# A helical minibinder on the strands of a Nocardia I9 domain

An arginine stands out from the β-strands that form this site, a positive charge among valines, an isoleucine, a methionine and a tyrosine, with acidic loops nearby. The target is an inhibitor I9 domain-containing protein from Nocardia, possibly just one domain of it. Every structure and binding outcome here is predicted by computation, and none is measured.

Target sequence: MQNDSTVFRVRFIPLIDKPSGEDESEFTSRLKSVGAMVIYGEYPDAVTIGATTQAADHIAELPFVRTVDVVIED

Starting binder, 87 residues: SLEENIIAIQYLIIELRELLEELENSPDADFGEIIITIESIIKFAENFLKEVEDGDEEDEEYVEQVAEFIIDILEKIRNYVAKKLQQ

Folding the sequences together gives this model.
């Protein structure tokens, strides 16, 4: 079956003080859980991922994620 | 097969590097972020090819899944960039 993945950019809610290790761990766990892969970047900077739209929707549910935007549209 | 997927990835990287050159020669500032994205995806694909060549990953099913994922992404990027350059 063909993979239906595309490229998304994940942006996080701006931090006033310091990156949260707990949020970073939760983000990493969510990526693994939904089968998304990091292409470029690291929390708390913008992260570019490869994912299905369904996986991207699950990543957007995280309370510390500000936006998940498609980079490449069909 | 994995071998066919590796060849497809190599071809797509070559094609994307040619398209990247055309994008870099464009005076349009709107291409700056997509250029960086394409370079990052190419590096991601090249690192995958190196890991396969080195025999670092033993899970053949996982390796084939990643190869198919990379092909899907590279094809989408190629089609997107080719379309943008047509305009």
């Amino acid at each position: 079956m063909q993979n239906d993945s595309t490229v998304f950019r994940v942006r996080f809610i701006p931090l006033i003080d310091k990156p949260s290790g707990e949020d970073e761990s939760e983000f990493t766990s969510r990526l693994k859980s939904v089968g998304a892969m990091v292409i470029y970047g690291e929390y708390p900077d913008a992260v570019t991922i490869g994912a299905t739209t369904q996986a991207a929707d699950h990543i957007a549910e995280l309370p510390f994620v500000r936006t998940v935007d498609v980079v490449i549209e069909d | 097969s994995l071998e066919e997927n590796i060849i497809a990835i190599q071809y797509l990287i070559i094609e994307l590097r040619e398209l990247l050159e055309e994008l870099e020669n464009s005076p349009d500032a709107d291409f700056g972020e997509i250029i960086i994205t394409i370079e990052s995806i190419i590096k991601f694909a090249e690192n995958f090819l190196k890991e396969v060549e080195d025999g670092d990953e033993e899970d053949e099913e996982y390796v084939e899944q990643v190869a198919e994922f990379i092909i899907d992404i590279l094809e989408k990027i190629r089609n997107y960039v080719a379309k943008k350059l047509q305009q």

Binder helix 2 meets target R9, M37, I39 and Y40, while helix 3 runs past target M37, S5, T6, V7 and I72. Residues belong to the binder unless labelled as the target's. Each mutant is compared with the parent sequence, the best design so far.

## Helices 2 and 3 across the strands

The first mutant combines I36R, I41V, F69I and D72N. I36 has no lasting target contact, I41 rests on target I39, F69 covers target S5, M37 and G50, and D72 hydrogen-bonds to the target S5 backbone. The set is predicted to strengthen binding and becomes the parent. V41 keeps its contact, I69 touches only target M37, and K76 gains a salt bridge to target D74. N72 retains the backbone bond and adds contact with target D4, plausibly because a neutral amide suits an acidic neighbor, though no single substitution can be credited.

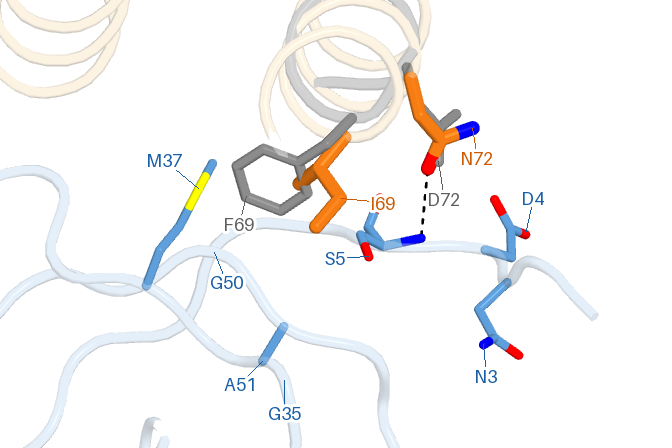
F69I and D72N near target D4, S5 and M37, with old side chains gray, new ones orange and target residues blue. Here and below, any dashes link polar atoms that lie close in one sampled model; the text goes by what most predictions agree on, which may be fewer bonds.

Next come S40G, at a serine lying against target Y40, and N79K, at a position without steady contact. This mutant is a better predicted binder, and both substitutions carry forward. G40 only grazes target I39 and Y40, K79 stays free, and T37 gains a hydrogen bond to target Y40. Removing the serine may give that ring room to settle.

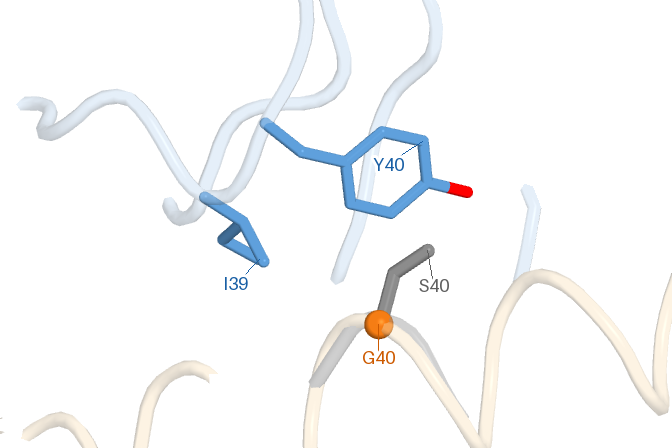
S40G beside target I39 and Y40.

R36N, F44W, I73K and I77L arrive together. R36 brushes target Y40, F44 covers target M37 and I39, I73 lies on target S5 and T6, and I77 meets target I72. Predicted binding weakens sharply, and the parent stays. No reliable complex emerges, so burial of the lysine and crowding by the tryptophan are only suspects.

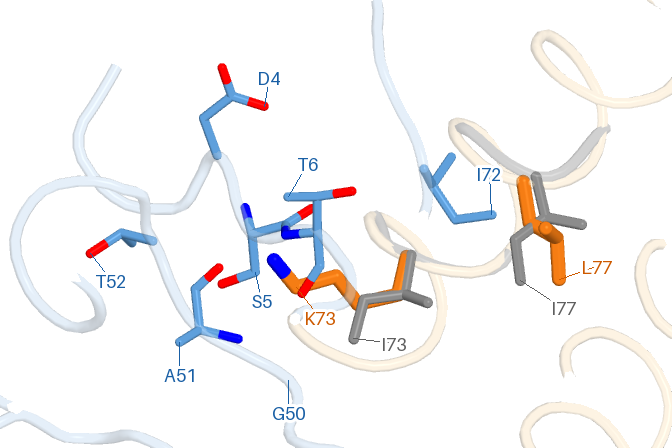
I73K and I77L, laid onto the parent's pose, near target S5, T6 and I72.

## Around target R9 and the acidic loops

E33Q and K76N neutralize the partners of target R9 (E33) and of target D4 and D74 (K76, which also lies along target S5 and T6). The pair is predicted to weaken binding and is dropped. Q33 hardly reaches the arginine, and N76 holds only the target S5 backbone. The lost salt bridges are the likely cost.

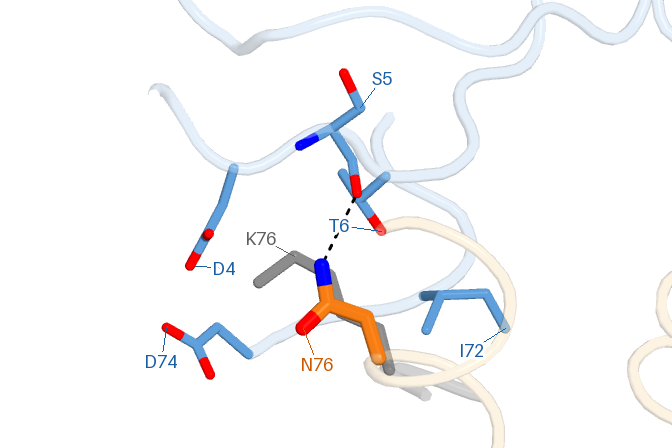
K76N among target D4, S5, T6 and D74.

T37E replaces a threonine that hydrogen-bonds to target R9 and Y40 and touches target V71, while V41I restores the original residue over target I39. The result is a far poorer predicted binder, also set aside. E37 forms a salt bridge with target R9, and both I41 and I73 reach target V7, but K76 loses target D74. Larger side chains here may shift the helices, outweighing the added contacts.

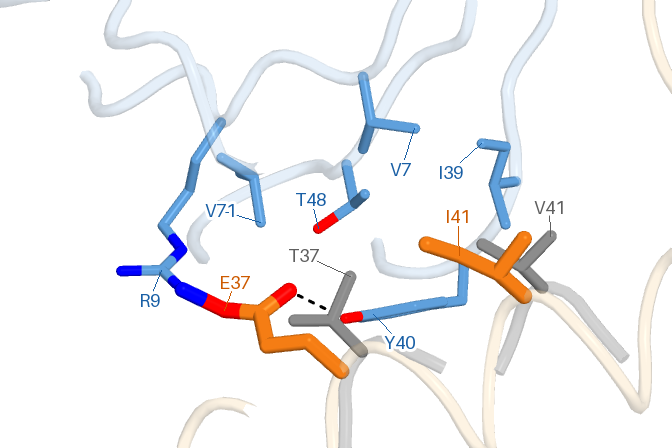
T37E and V41I facing target V7, R9, I39 and Y40.

I70V shortens a residue that skims target M37, and K76I replaces the lysine bridging target D4 and D74. Predicted binding falls steeply, so neither is kept. I76 lies against target T6 and I72, V70 has no steady contact, and I73 leaves target S5 and T6. Hydrophobic contact seems a poor substitute for charge beside these loops.

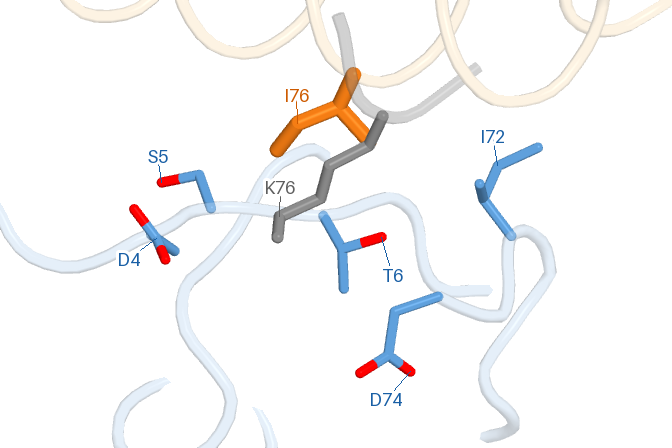
K76I near target D4, T6, I72 and D74.

## The patch formed by target V7, M37 and I39

D54S alters a residue without steady contact, and V66T one that just reaches target M37. Predicted binding is essentially unchanged, and the parent is retained. The contacts are also the same, suggesting that both positions are peripheral.

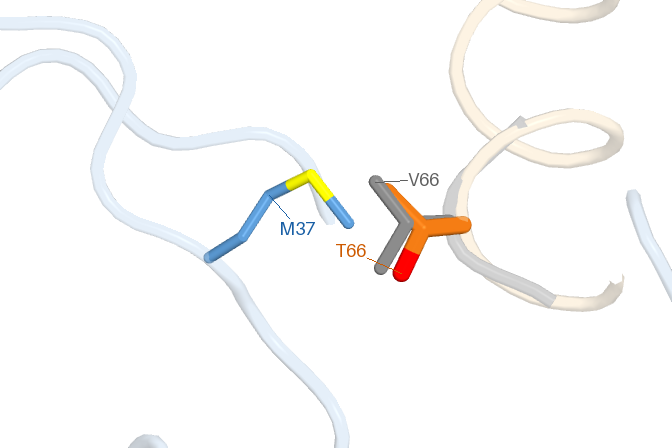
V66T beside target M37.

The following mutant carries R36Y, E68Q, I73L and I77F. R36 and E68 lightly touch target Y40 and N3 respectively, I73 sits on target S5 and T6, and I77 on target I72. It is a poorer predicted binder and goes no further. Y36 settles against target Y40, L73 and F77 both add target V7, and Q68 loses its light touch. These mostly richer contacts do not explain the decline.

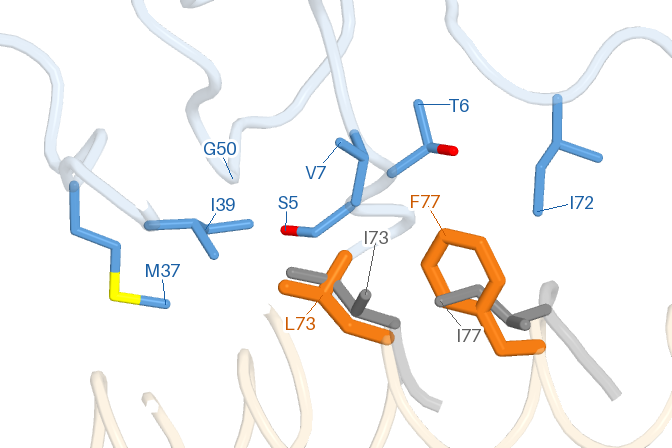
I73L and I77F over target S5, T6, V7 and I72.

T37I removes the hydroxyl that bonds to target R9 and Y40, and E75P puts proline at a helix 3 position with no steady contact. Predicted binding holds about level, leaving the parent in place. I37 lies on target V7 and I39, E33 bonds to target Y40, and V41 reaches target M37. Meanwhile F44, N72 and I77 lose their hold on target I39, S5 and I72 respectively, so gains and losses may cancel.

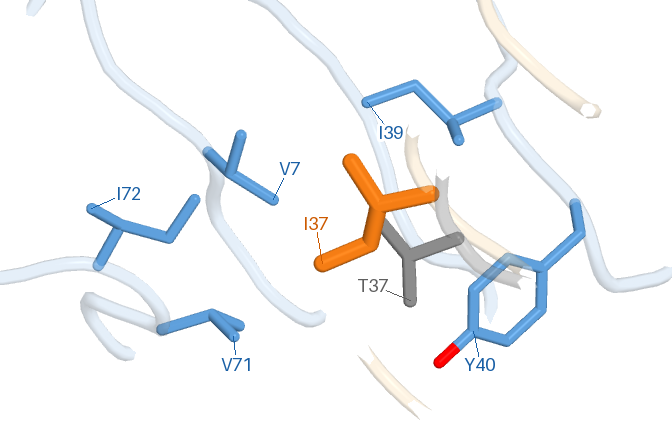
T37I near target V7, I39 and Y40, with the old binder laid onto the new pose.

I34L, F44Y, I69E and I73P are then combined. I34 grazes target V71 and I72, F44 and I69 share target M37, and I73 covers target S5 and T6. The mutant is predicted to weaken binding greatly and is discarded. Its placement is too uncertain to read contacts, but a glutamate against methionine and a mid-helix proline are both plausible liabilities.

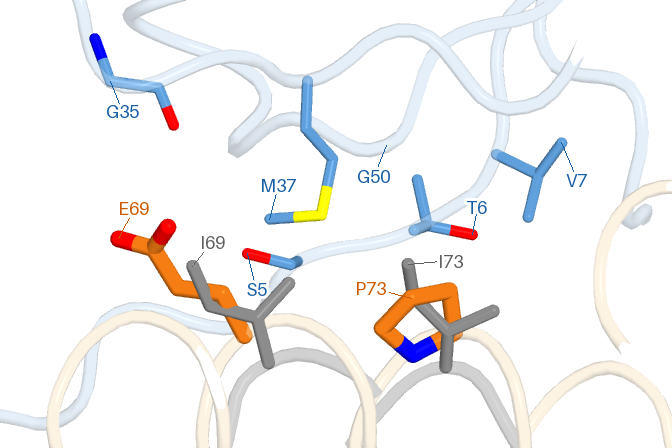
I73P and I69E near target S5, T6 and M37.

T37L and I69N change the threonine bonded to target R9 and Y40 and the isoleucine on target M37. A much poorer predicted binder results, and the parent stands. L37 touches target I39, Y40 and I72 without hydrogen bonding, and N69 only skims target M37 and its surroundings. V41 loses target I39 and N72 its backbone bond, suggesting a displaced interface.

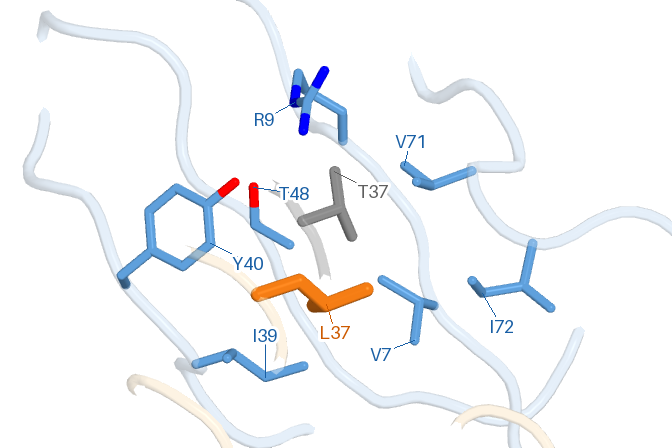
T37L among target R9, I39, Y40 and I72.

## The target's terminal loops and the flanks of the site

I34L returns, now with K83R. I34 has only glancing contact with target V71 and I72, as does K83 with target D74. The pair is predicted to strengthen binding and becomes the new parent. L34 remains marginal, whereas R83 hydrogen-bonds to the target E73 backbone. Arginine's reach and multiple donors probably help, although it is not tested alone.

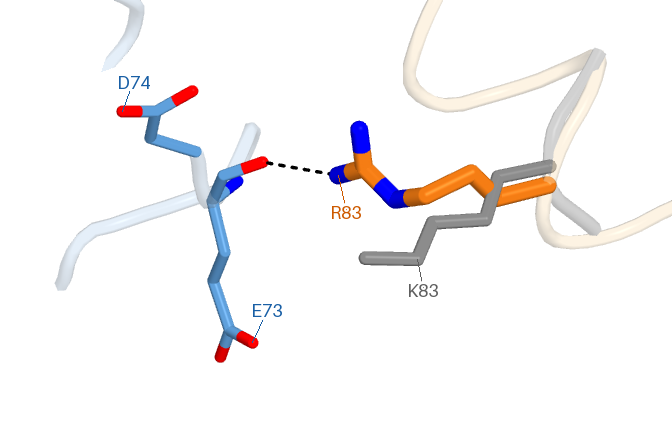
K83R beside target E73 and D74.

E33W and I73H replace the partner of target R9 and the isoleucine on target S5 and T6. This is a far poorer predicted binder and is not adopted. No dependable pose is found; losing the acid or burying a polar ring could each be responsible.

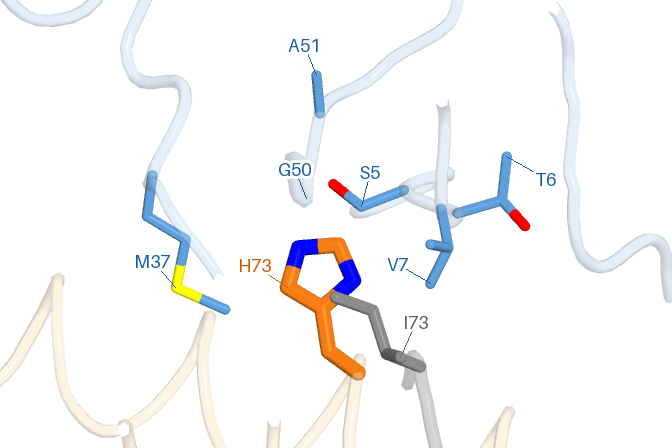
I73H near target S5, T6 and V7.

E33R, I69R, K76P and R83I alter the residues contacting target R9, M37, D4 and E73 respectively. Predicted binding drops drastically, and the parent is kept. The complex cannot be modelled with confidence, but arginine facing arginine, a charge on the hydrophobic patch and a helical proline are all chemically unfavorable.

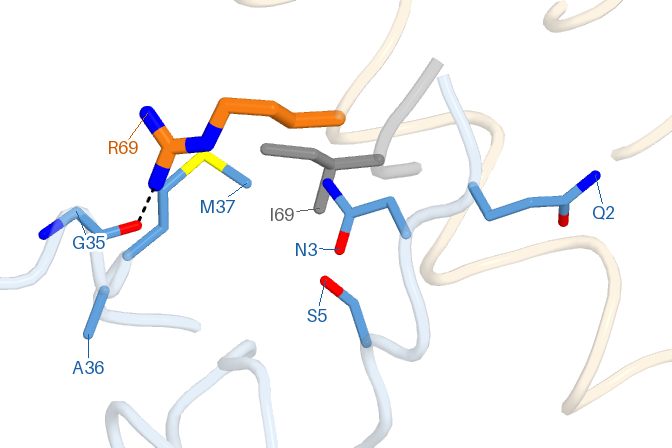
I69R near target S5, G35 and M37.

Another mutant joins R36E, E68P, K76N and Y80M. R36 and E68 brush target Y40 and N3, K76 pairs with target D4 and bonds to the target S5 backbone, and Y80 covers target I72 and E73. These substitutions are predicted to weaken binding and are left behind. N76 keeps only the backbone bond, M80 keeps only target I72, and P68 has no steady contact. The missing salt bridge echoes the earlier K76N mutant, though the proline may contribute.

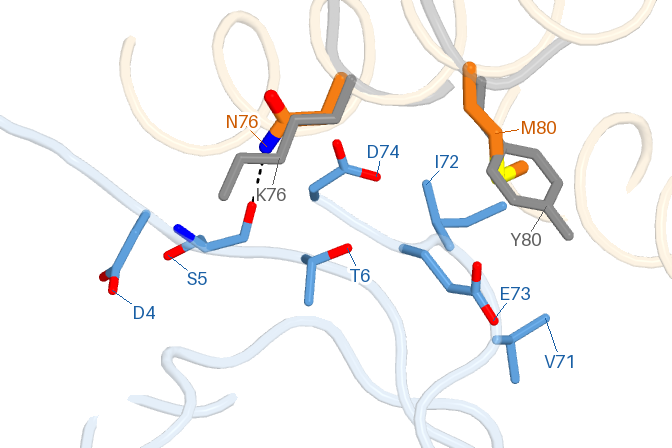
K76N and Y80M near target D4, S5, I72 and E73.

## Beside target R9, I39 and I72

A29P, at a position without steady contact, accompanies T37I, which removes the hydrogen bond to target R9. Predicted binding is much weaker, and the parent remains. I37 now touches target V71, and I73 gains target G50. Because T37I appeared in a neutral mutant earlier, the proline or the changed parent may matter as much as the lost bond.

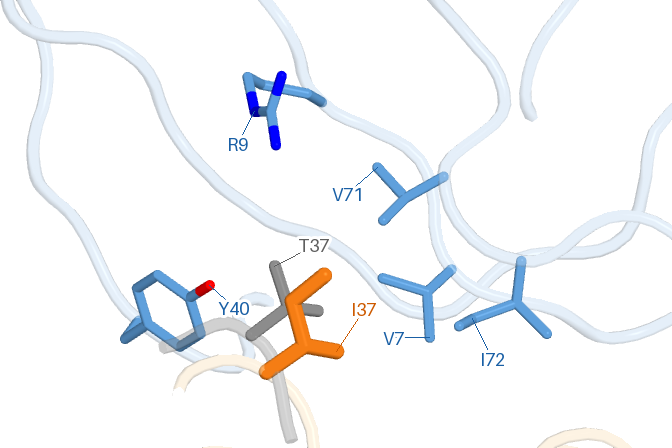
T37I near target R9, Y40 and V71.

V41L enlarges the valine on target I39, and Y80A removes the ring covering target I72 and E73. The mutant is a far poorer predicted binder and is not carried forward. L41 adds target V7, while A80 scarcely reaches target I72. Lost aromatic cover, crowding at position 41, or both could account for this.

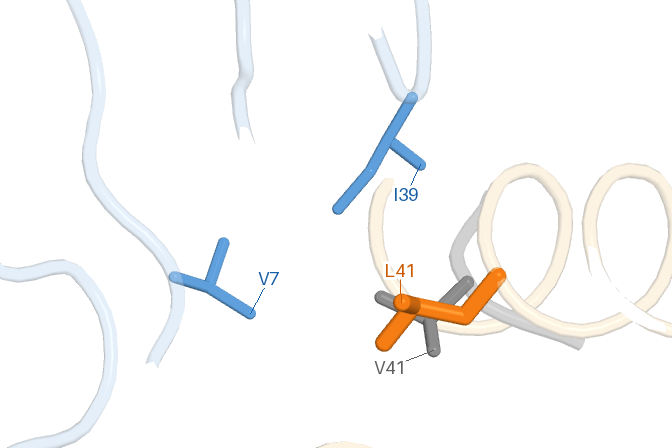
V41L against target V7 and I39.

## What the target wants

The best design carries I34L, I36R, S40G, I41V, F69I, D72N, N79K and K83R. It is a far better predicted binder than the start, with a confidently modelled interface.

Final binder: SLEENIIAIQYLIIELRELLEELENSPDADFGELIRTIEGVIKFAENFLKEVEDGDEEDEEYVEQVAEIIINILEKIRKYVARKLQQ

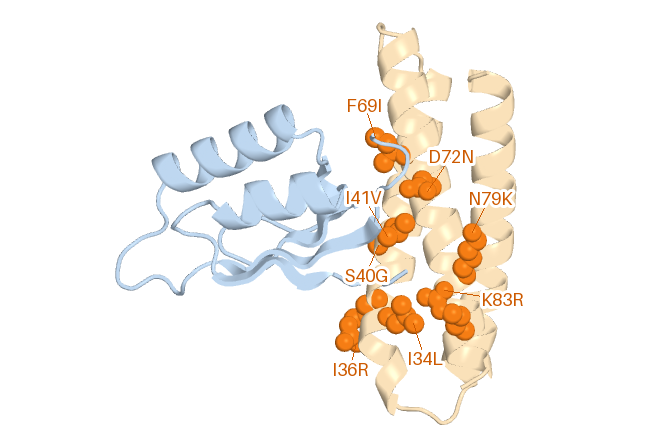
The final complex, with the target pale blue, the binder pale orange and side chains that differ from the start as orange spheres.

The predictions favor a compact hydrophobic center: V41 and F44 over target I39 and M37, I69 on target M37, and I73 against target S5 and T6. I77 and the aromatic Y80 cover target I72, and glycine at position 40 appears to suit target Y40.

Around that center they favor matched polar groups. Target R9 takes the acid E33 and a hydrogen bond from T37, although isoleucine at 37 is tolerated in one context. The acidic loops take a neutral amide at 72, lysine at 76 for target D4, and arginine at 83 for the target E73 backbone.

The predictions argue against removing the charge at 33 or 76, placing polar or charged residues at 69 or 73, enlarging 41 or 44, trimming 80, and putting proline at helical contact positions. Extra contact with target V7 never accompanies an improvement. Since every mutant changes several residues, these preferences remain inferences from combinations.